# Side-chain swaps in an antibody Fv against a DUF305 protein

The target is a DUF305 domain-containing protein from Caulifigura coniformis.

Target sequence: MVKSMSEMNDMMAKHLGKKDPEFEKRFIDLMIPHHEGAVVMAQQALKEANRPELKKMAEEIIAAQEKEIEQLKKWRRDWYGQKQP

Starting Fv, numbered sequentially along each chain: VH: EVQLLESGGGLVQPGGSLRLSCAASGFTSNIHSINWVRQAPGKGLEWVSSINLALGSKYYADSLKGRFTISRDNSKNTLYLQMNSLRAEDTAVYYCARTQFGALDIWGQGTLVTVSS VL: QSVLTQPPSASGTPGQRVTISCTGTSSNAEHLSSMSWYQQLPGTAPKLLIYGNKERASGVPNRFSGSKSGTSASLAISGLRSEDFADYYCGTLDRNTLQRVFGGGTRLEIK

Here is the predicted structure of the unmutated complex.
């Protein structure tokens, strides 16, 4: 399980790749679903954890990650956006 | 632009059943929760139920135990609130609302349920 | 209303500043999430004003502000206008039960 997550992280870094005109677009497009995964993990922790400290951290993760997702989506729209979806 | 639209309200007799719908559009992911919130005439807001769209977990106000069921249509962006054993005190406008940023950031316009003989 | 308490009414005159309080009970304080505030104009659905204790929702003027200290939260409205006549609700999540709660609401009148 931990190895599978490490392999996924390696693949994301490889896919992101090097500087080119599309680098920032790739970063946004990869980072949004990555953050969404973190939100889901934190939601599960908020549901299943017993320790109040961990539940507080999970809630803070959700709030922070949702905020970043919205900012990334805004940049995606502003910089590239009049041609999508 | 996320939008929510409730439907299915109406007049029902005590002891009856009614199913409300919440049509959701514009969602780009399933990481949010959808809530039902009601407001009796002249009264305040009362949270009823929620469903986490990613995890499928469901939550209910303690006062409604066993009478109401929240659900989701797997093939559509539609949520339901099945209301059974209705009572006069269930008379209210029912809203659906999305959770984002820990708050209810988008609300529908509401649908009226009247429980009266 | 045992979990979140708001005054039933508040009032002010155009141009003034008003605050509306929302106080949680001490028995629930550690389990309550950040406070949000909602405006409900007559005959309309509620609208989010403040989330995360102090963050304004998109499109909300900066004359609306929120704060929280201990078990008490406040919504402040400066530069009052006649269109601010509405009911205002605080709301939060209980992190233990994952149930949401609202205060009883405060009717703000503009005199």

All structures and binding effects here are computed estimates, and none is confirmed by experiment.

## Candidate 1

The swaps are VH Leu55→Ile, Tyr59→Asn and Phe101→Tyr. In the parent, initially the starting design, Leu55 rests against target Gln43 and Gln44, and Tyr59 grazes target Lys47. Phe101 in CDR-H3 lies across target Glu66, Lys67 and Glu70, hydrogen-bonding to Glu66 through its backbone.

Predicted recognition of the target is about equal to the parent's, so the parent stays. Ile55 trades Gln44 for Lys47, and Asn59 makes no lasting contact. Tyr101 keeps the Glu66 and Lys67 contacts, but both it and VH Gln100 stop packing against Glu70. Preserving hydrophobic bulk at 55 and a ring at 101 may explain the tolerance.

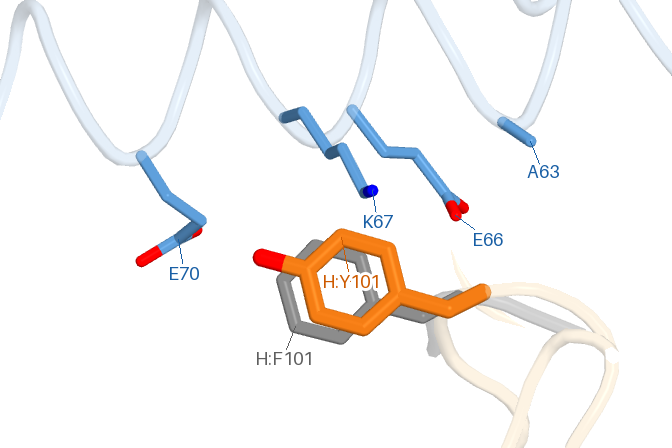
VH Phe101→Tyr near target Glu66, Lys67 and Glu70, with the old side chain gray, the new one orange and target residues blue. The close-ups each come from a single predicted structure, whose polar contacts are dashed; the text follows the consensus of the predictions, so the two can differ.

## Candidate 2

This candidate combines VH Ile31→Asn and Asn52→His with VL Arg95→Lys. Ile31 covers target Glu36 and Val39, and both its backbone and Asn52 hydrogen-bond to target Gln43. Arg95 in CDR-L3 lies along target Leu46, Lys56 and Glu59, with a salt bridge to Glu59 and a backbone hydrogen bond to target Lys55.

Predicted binding after these swaps is far worse than the parent's. No reliable pose emerges, but lost hydrophobic cover on Val39 and disturbed bonding to Gln43 are plausible causes.

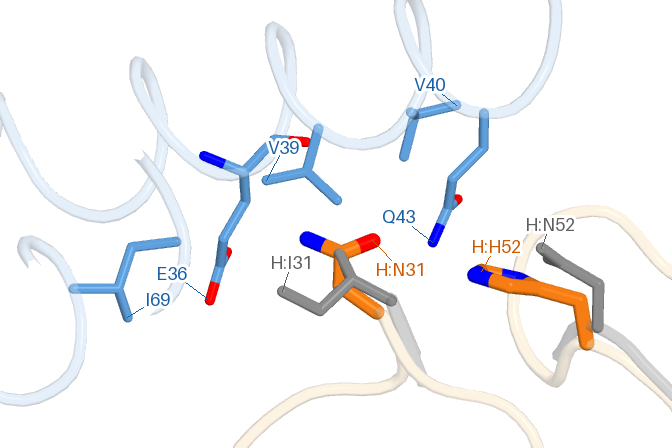
VH Ile31→Asn and Asn52→His, overlaid on the parent's pose near target Glu36, Val39 and Gln43.

## Candidate 3

VH Leu55→Met alters the CDR-H2 residue against target Gln43 and Gln44, while VL Leu93→Ile alters one with no stable target contact.

The pair is notable for a severe predicted impairment of binding. The Fv cannot be placed confidently. Flexible methionine may fit less snugly than leucine, or isoleucine's β-branch may disturb CDR-L3.

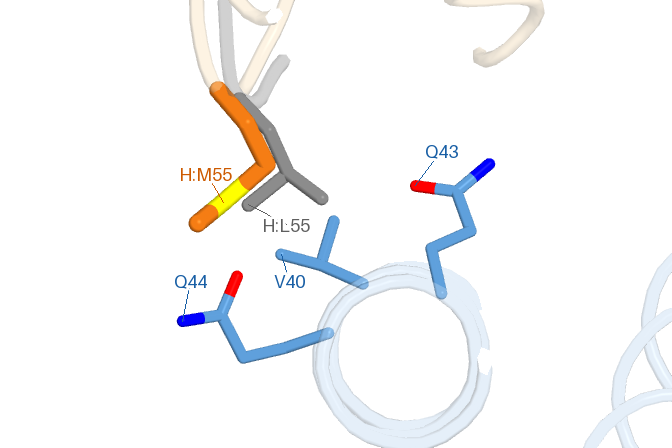
VH Leu55→Met, overlaid on the parent's pose beside target Val40, Gln43 and Gln44.

## Candidate 4

The swaps are VL Ser34→Asp and Arg95→Glu. Ser34 brushes target Glu59, the salt-bridge partner of Arg95.

Carrying both, the binder is expected to attach much less firmly. Its pose is uncertain, but two new carboxylates near Glu59 would probably repel it.

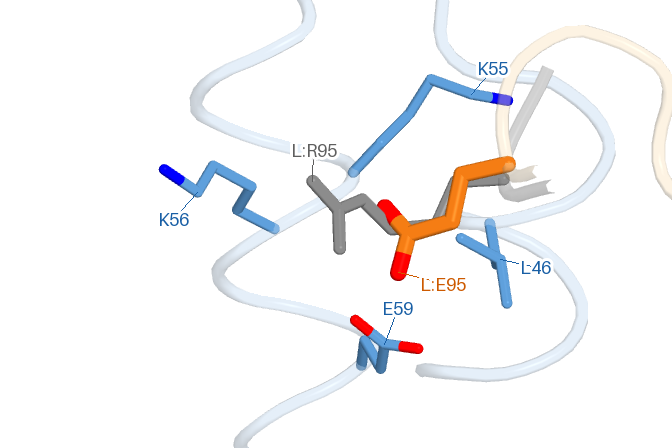
VL Arg95→Glu, overlaid on the parent's pose near target Leu46, Lys56 and Glu59.

## Candidate 5

VH Tyr59→Phe and Phe101→Ile accompany VL Leu93→Ile. Tyr59 only skims target Lys47, Phe101 spans target Glu66, Lys67 and Glu70, and Leu93 has no steady partner on the target.

Incorporating these swaps is predicted to reduce affinity sharply, and no dependable complex results. Isoleucine may cover those long target side chains less well than a flat ring, although Leu93→Ile, shared with candidate 3, is also suspect.

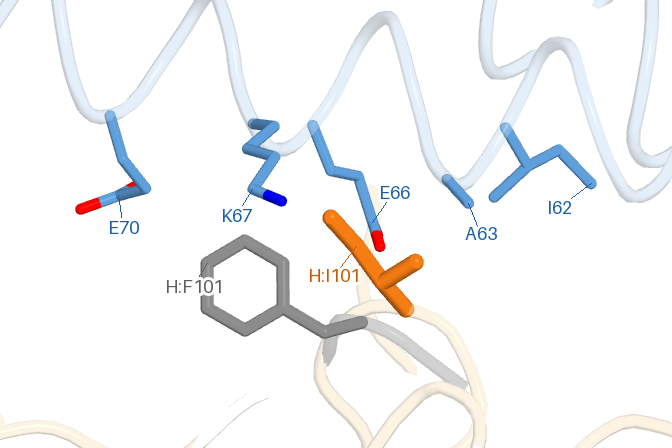
VH Phe101→Ile, overlaid on the parent's pose near target Glu66, Lys67 and Glu70.

## Candidate 6

This candidate carries VH Ala54→Arg and Phe101→Tyr with VL Tyr51→Phe. Ala54 sits against target Val40. Framework residue Tyr51 grazes target Lys67, part of the patch under Phe101.

After these swaps, the binder shows a predicted loss in affinity, with no well-defined pose. Since Tyr101 is tolerated in candidate 1, suspicion falls on the others, particularly a long, charged arginine beside hydrophobic Val40.

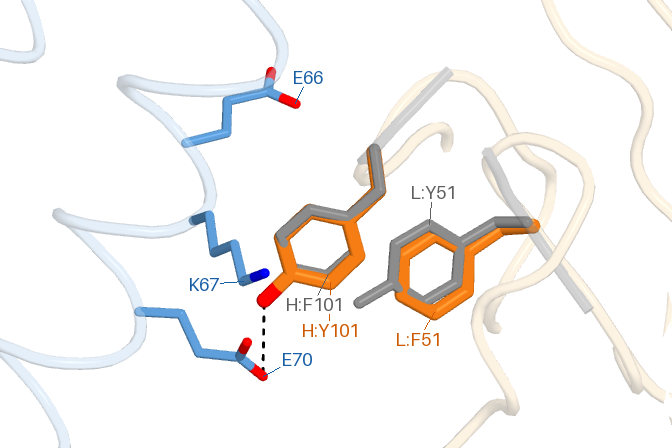
VH Phe101→Tyr and VL Tyr51→Phe near target Glu66, Lys67 and Glu70.

## Candidate 7

VH Phe101→Leu removes the ring over target Glu66, Lys67 and Glu70. VL Leu98→Gln replaces a side chain nestled against target Leu46 and Lys47.

In this variant, modelled recognition is poorer than in the parent. The geometry is unresolved, but leucine offers less surface than phenylalanine, and polar glutamine probably suits Leu46 poorly.

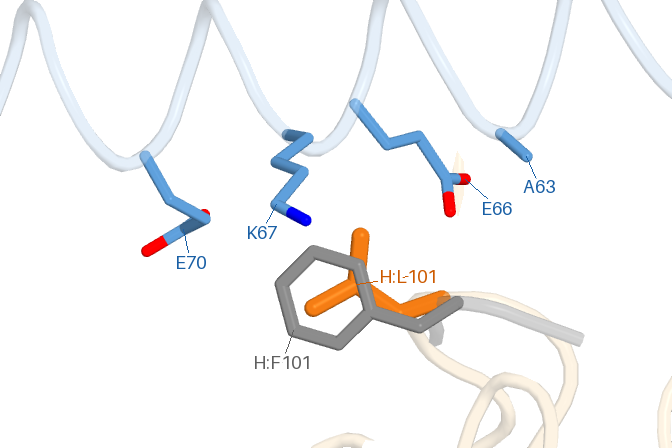
VH Phe101→Leu beside target Glu66, Lys67 and Glu70.

## Candidate 8

The swaps are VH Leu55→Thr, at the contact with target Gln43 and Gln44, and VH Phe101→Met, over target Glu66, Lys67 and Glu70.

Computed binding is worse than the parent's, and the placement is unreliable. Threonine is smaller and more polar than leucine, and methionine lacks a rigid face, so packing may suffer at either site.

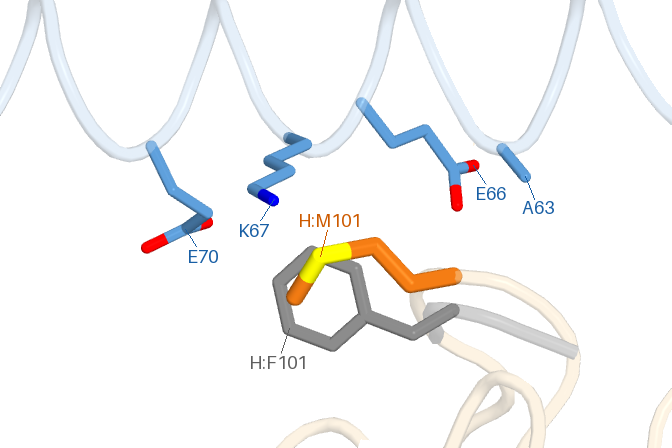
VH Phe101→Met beside target Glu66, Lys67 and Glu70.

## Candidate 9

VH Thr28→Glu and Ile31→Trp join VL Ser33→Lys. Thr28 hydrogen-bonds to target Lys73 and Ser33 to target Glu59. Ile31 covers target Glu36 and Val39, with a backbone bond to Gln43.

This set merits a note because it is predicted to impair binding greatly. No credible pose is found. Although the new charges complement Lys73 and Glu59, the longer side chains may overshoot them, and tryptophan may crowd Val39.

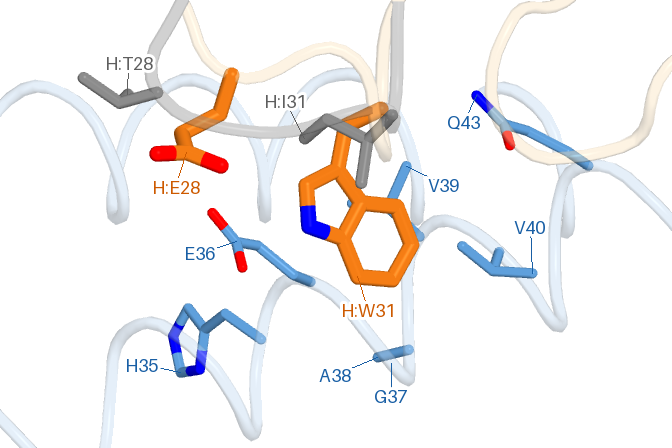
VH Ile31→Trp and Thr28→Glu, overlaid on the parent's pose near target Glu36, Val39 and Gln43.

## Candidate 10

VH Leu55→Met, against target Gln43 and Gln44, is now paired with VL Glu55→Ile. That CDR-L2 glutamate forms a salt bridge with target Lys67.

With both, the binder is predicted to hold the target far less firmly, in no clear orientation. Isoleucine cannot pair with Lys67, a likely cost, though Met55 may also contribute.

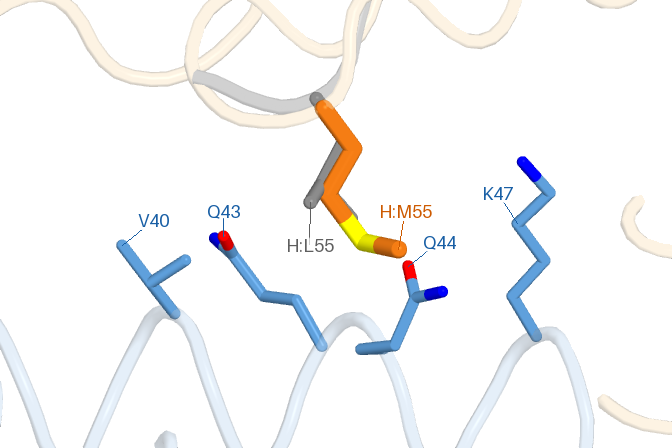
VH Leu55→Met, overlaid on the parent's pose near target Gln43, Gln44 and Lys47.

## Candidate 11

VH Thr28→Ala and Asn52→Val replace the residues that hydrogen-bond to target Lys73 and Gln43, respectively.

Incorporating them is expected to cut affinity steeply. The model settles on no convincing pose. Neither new side chain can form a hydrogen bond, so those polar partners are probably left unsatisfied.

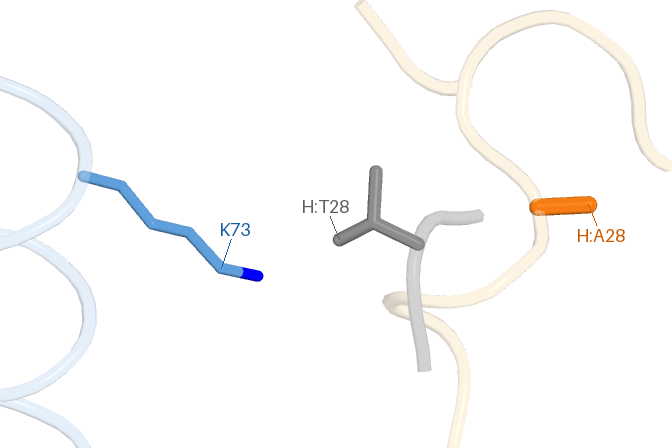
VH Thr28→Ala, overlaid on the parent's pose beside target Lys73.

## Candidate 12

The swaps are VH Gln100→Tyr and VL Arg95→Leu. Gln100 packs against and hydrogen-bonds to target Glu70. Arg95 contacts target Leu46 and Lys56, salt-bridges to Glu59 and bonds to Lys55 through its backbone.

After these swaps, the binder shows a predicted gain in affinity and becomes the parent. Tyr100 keeps the Glu70 contacts and extends onto target Glu66, apparently adding surface without sacrificing the hydrogen bond. Leu95 retains the Lys55 bond and Glu59 packing but loses the salt bridge and the Leu46 and Lys56 contacts. Positive charge at 95 thus seems dispensable, although neither swap can be credited alone.

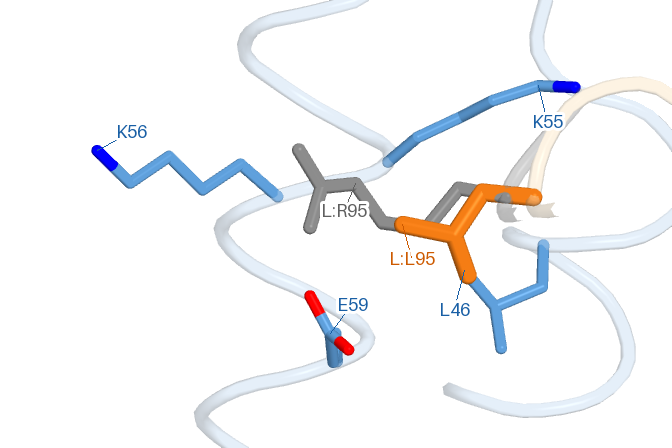
VL Arg95→Leu near target Leu46, Lys55, Lys56 and Glu59.

## Candidate 13

VH Asn52→Ser shortens the hydrogen-bond partner of target Gln43. VH Leu55→Phe enlarges a residue now resting on target Val40, Gln43 and Gln44.

Recognition is predicted to be much poorer than in the parent, and the binding mode is undetermined. Serine may fall short of Gln43, while the ring may not fit leucine's space.

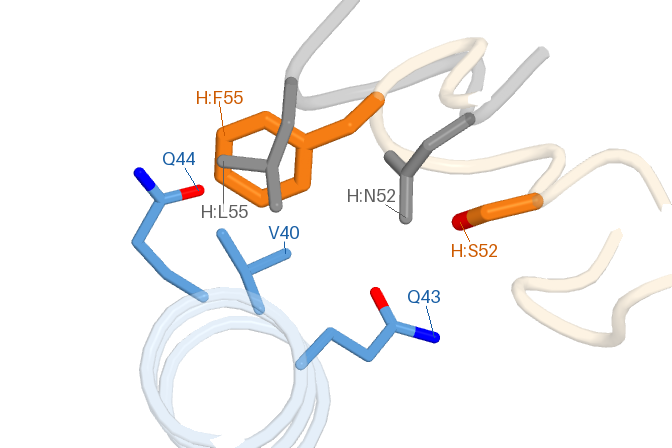
VH Leu55→Phe and Asn52→Ser near target Val40, Gln43 and Gln44.

## Candidate 14

VH Gly102→Leu comes with VL Asn28→Lys. Gly102 in CDR-H3 scarcely reaches target Glu66, and Asn28 in CDR-L1 makes no persistent target contact.

Predicted binding is better than the parent's, and both swaps are carried forward. Leu102 packs against target Glu59 and Ile62, and VL Ser34 gains a backbone hydrogen bond to Glu59. Lys28 still has no steady contact. Filling space beside hydrophobic Ile62 is the likelier explanation, though it is not tested separately.

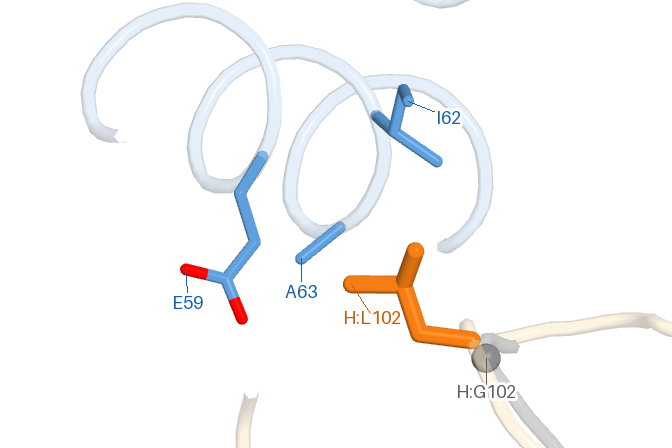
VH Gly102→Leu beside target Glu59, Ile62 and Ala63.

## Candidate 15

The swaps are VH Ser29→Thr and VL Leu95→Gly. Ser29 lightly touches target Glu36. Leu95 leans on target Glu59 and bonds to target Lys55 through its backbone.

The combination is of interest for a large predicted drop in binding. No trustworthy pose remains. Glycine removes the side-chain packing and may loosen CDR-L3, while threonine's extra methyl could crowd CDR-H1.

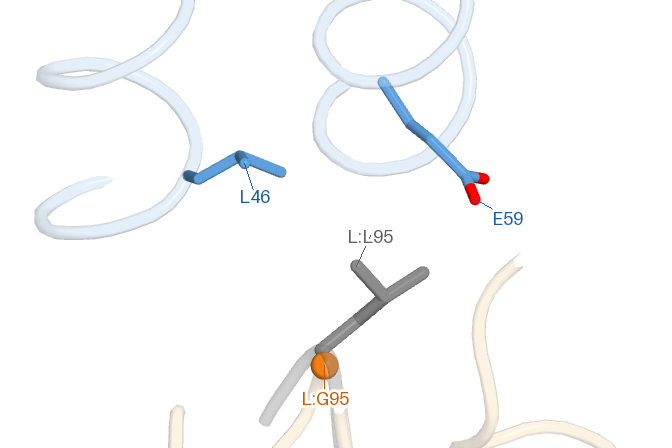
VL Leu95→Gly, overlaid on the parent's pose near target Leu46 and Glu59.

## Candidate 16

This candidate has VL Ser34→Arg, Lys54→Asp and Arg100→Trp. Ser34 hydrogen-bonds to target Glu59 through its backbone, while Lys54 and Arg100 have no stable target contacts.

Carrying these swaps, the binder is expected to attach more firmly, and it becomes the parent. Arg34 keeps the backbone bond and adds packing and a salt bridge with Glu59. Restoring a positive partner for that carboxylate probably helps. Asp54 and Trp100 make no lasting target contact, leaving their contribution unexplained.

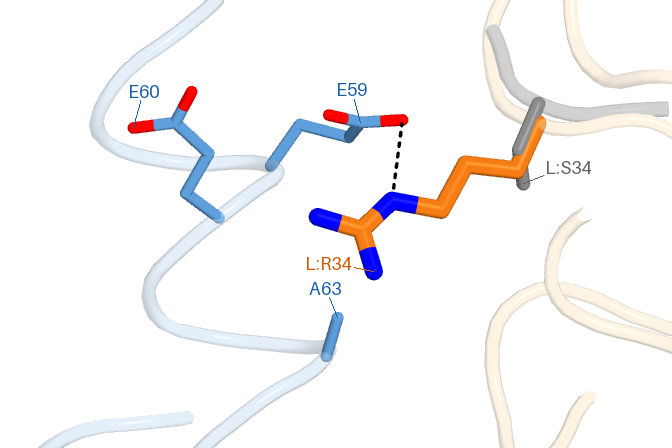
VL Ser34→Arg near target Glu59, Glu60 and Ala63.

## Candidate 17

VH Asn52→Thr alters the hydrogen-bond partner of target Gln43. VL Arg34→His replaces the residue that packs, hydrogen-bonds and salt-bridges with target Glu59.

Incorporating the pair is predicted to reduce affinity greatly. Thr52 loses steady contact, and His34 keeps packing and a hydrogen bond with Glu59 but no salt bridge. VH Leu55 also comes off Gln43, and VH Leu102 off Glu59. Shorter threonine and mostly neutral histidine seem to loosen both sites.

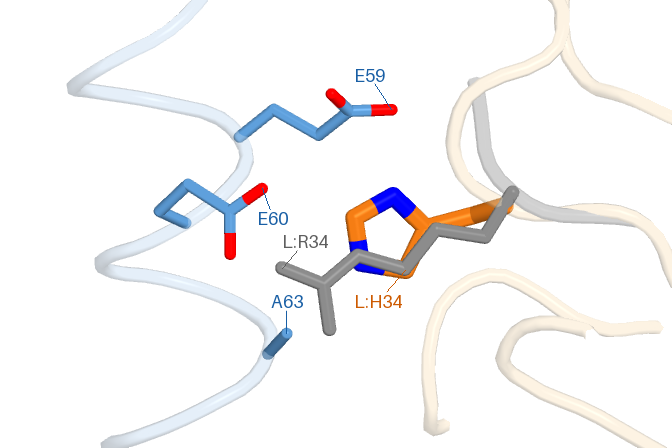
VL Arg34→His near target Glu59, Glu60 and Ala63.

## Candidate 18

The swaps are VH Asn52→Ile, Ser57→Asp and Tyr100→Arg. Asn52 hydrogen-bonds to target Gln43, Ser57 rests on target Lys47, and Tyr100 covers target Glu66 and Glu70 while hydrogen-bonding to Glu70.

After these swaps, the binder shows a predicted loss in affinity. Asp57 and Arg100 form salt bridges with Lys47 and Glu70, and VL Arg34 reaches target Ala63. However, Ile52 only grazes Gln43, and the tyrosine's packing disappears. VH Thr28 and Ser29 lose hydrogen bonds to target Lys73 and Glu36, and VH Phe101 leaves target Lys67. The new ion pairs apparently cannot offset these losses.

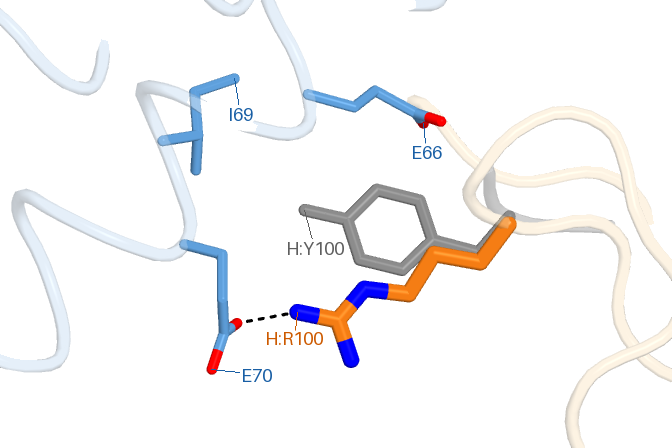
VH Tyr100→Arg near target Glu66, Ile69 and Glu70.

## The final design and what the target wants

Candidate 16 is the best overall, predicted to bind far better than the start, with a moderately confident interface. It carries VH Gln100→Tyr and Gly102→Leu, plus VL Asn28→Lys, Ser34→Arg, Lys54→Asp, Arg95→Leu and Arg100→Trp.

Final sequences: VH: EVQLLESGGGLVQPGGSLRLSCAASGFTSNIHSINWVRQAPGKGLEWVSSINLALGSKYYADSLKGRFTISRDNSKNTLYLQMNSLRAEDTAVYYCARTYFLALDIWGQGTLVTVSS VL: QSVLTQPPSASGTPGQRVTISCTGTSSKAEHLSRMSWYQQLPGTAPKLLIYGNDERASGVPNRFSGSKSGTSASLAISGLRSEDFADYYCGTLDLNTLQWVFGGGTRLEIK

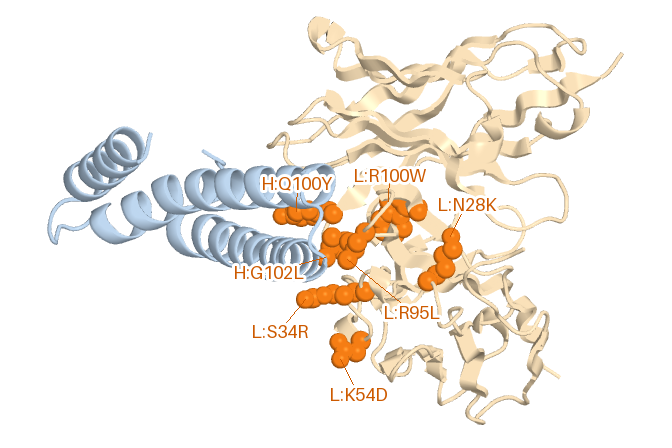
The final complex, with the target pale blue, the binder pale orange and side chains that differ from the start as orange spheres.

Every candidate combines swaps, so preferences at single positions are inferences. On this helical, charge-rich surface, the predictions favor close packing backed by well-placed polar bonds. CDR-H3 does best with aromatic Tyr100 and Phe101 across target Glu66, Lys67 and Glu70, and hydrophobic Leu102 against target Glu59, Ile62 and Ala63.

Around target Val39, Val40 and Gln43, the predictions favor VH Ile31, small Ala54, branched hydrophobic Leu55 and the amide of Asn52, whose every replacement comes with weaker modelled binding. Short hydroxyl side chains at VH 28 and 29 suit target Lys73 and Glu36.

In VL, they favor Arg34 and Ser33 at target Glu59, acidic Glu55 opposite target Lys67, and leucines at 95 and 98 beside target Leu46. They argue against acids facing Glu59, nonaromatic residues at VH 101, glycine at VL 95, and new salt bridges gained at the expense of existing packing and hydrogen bonds.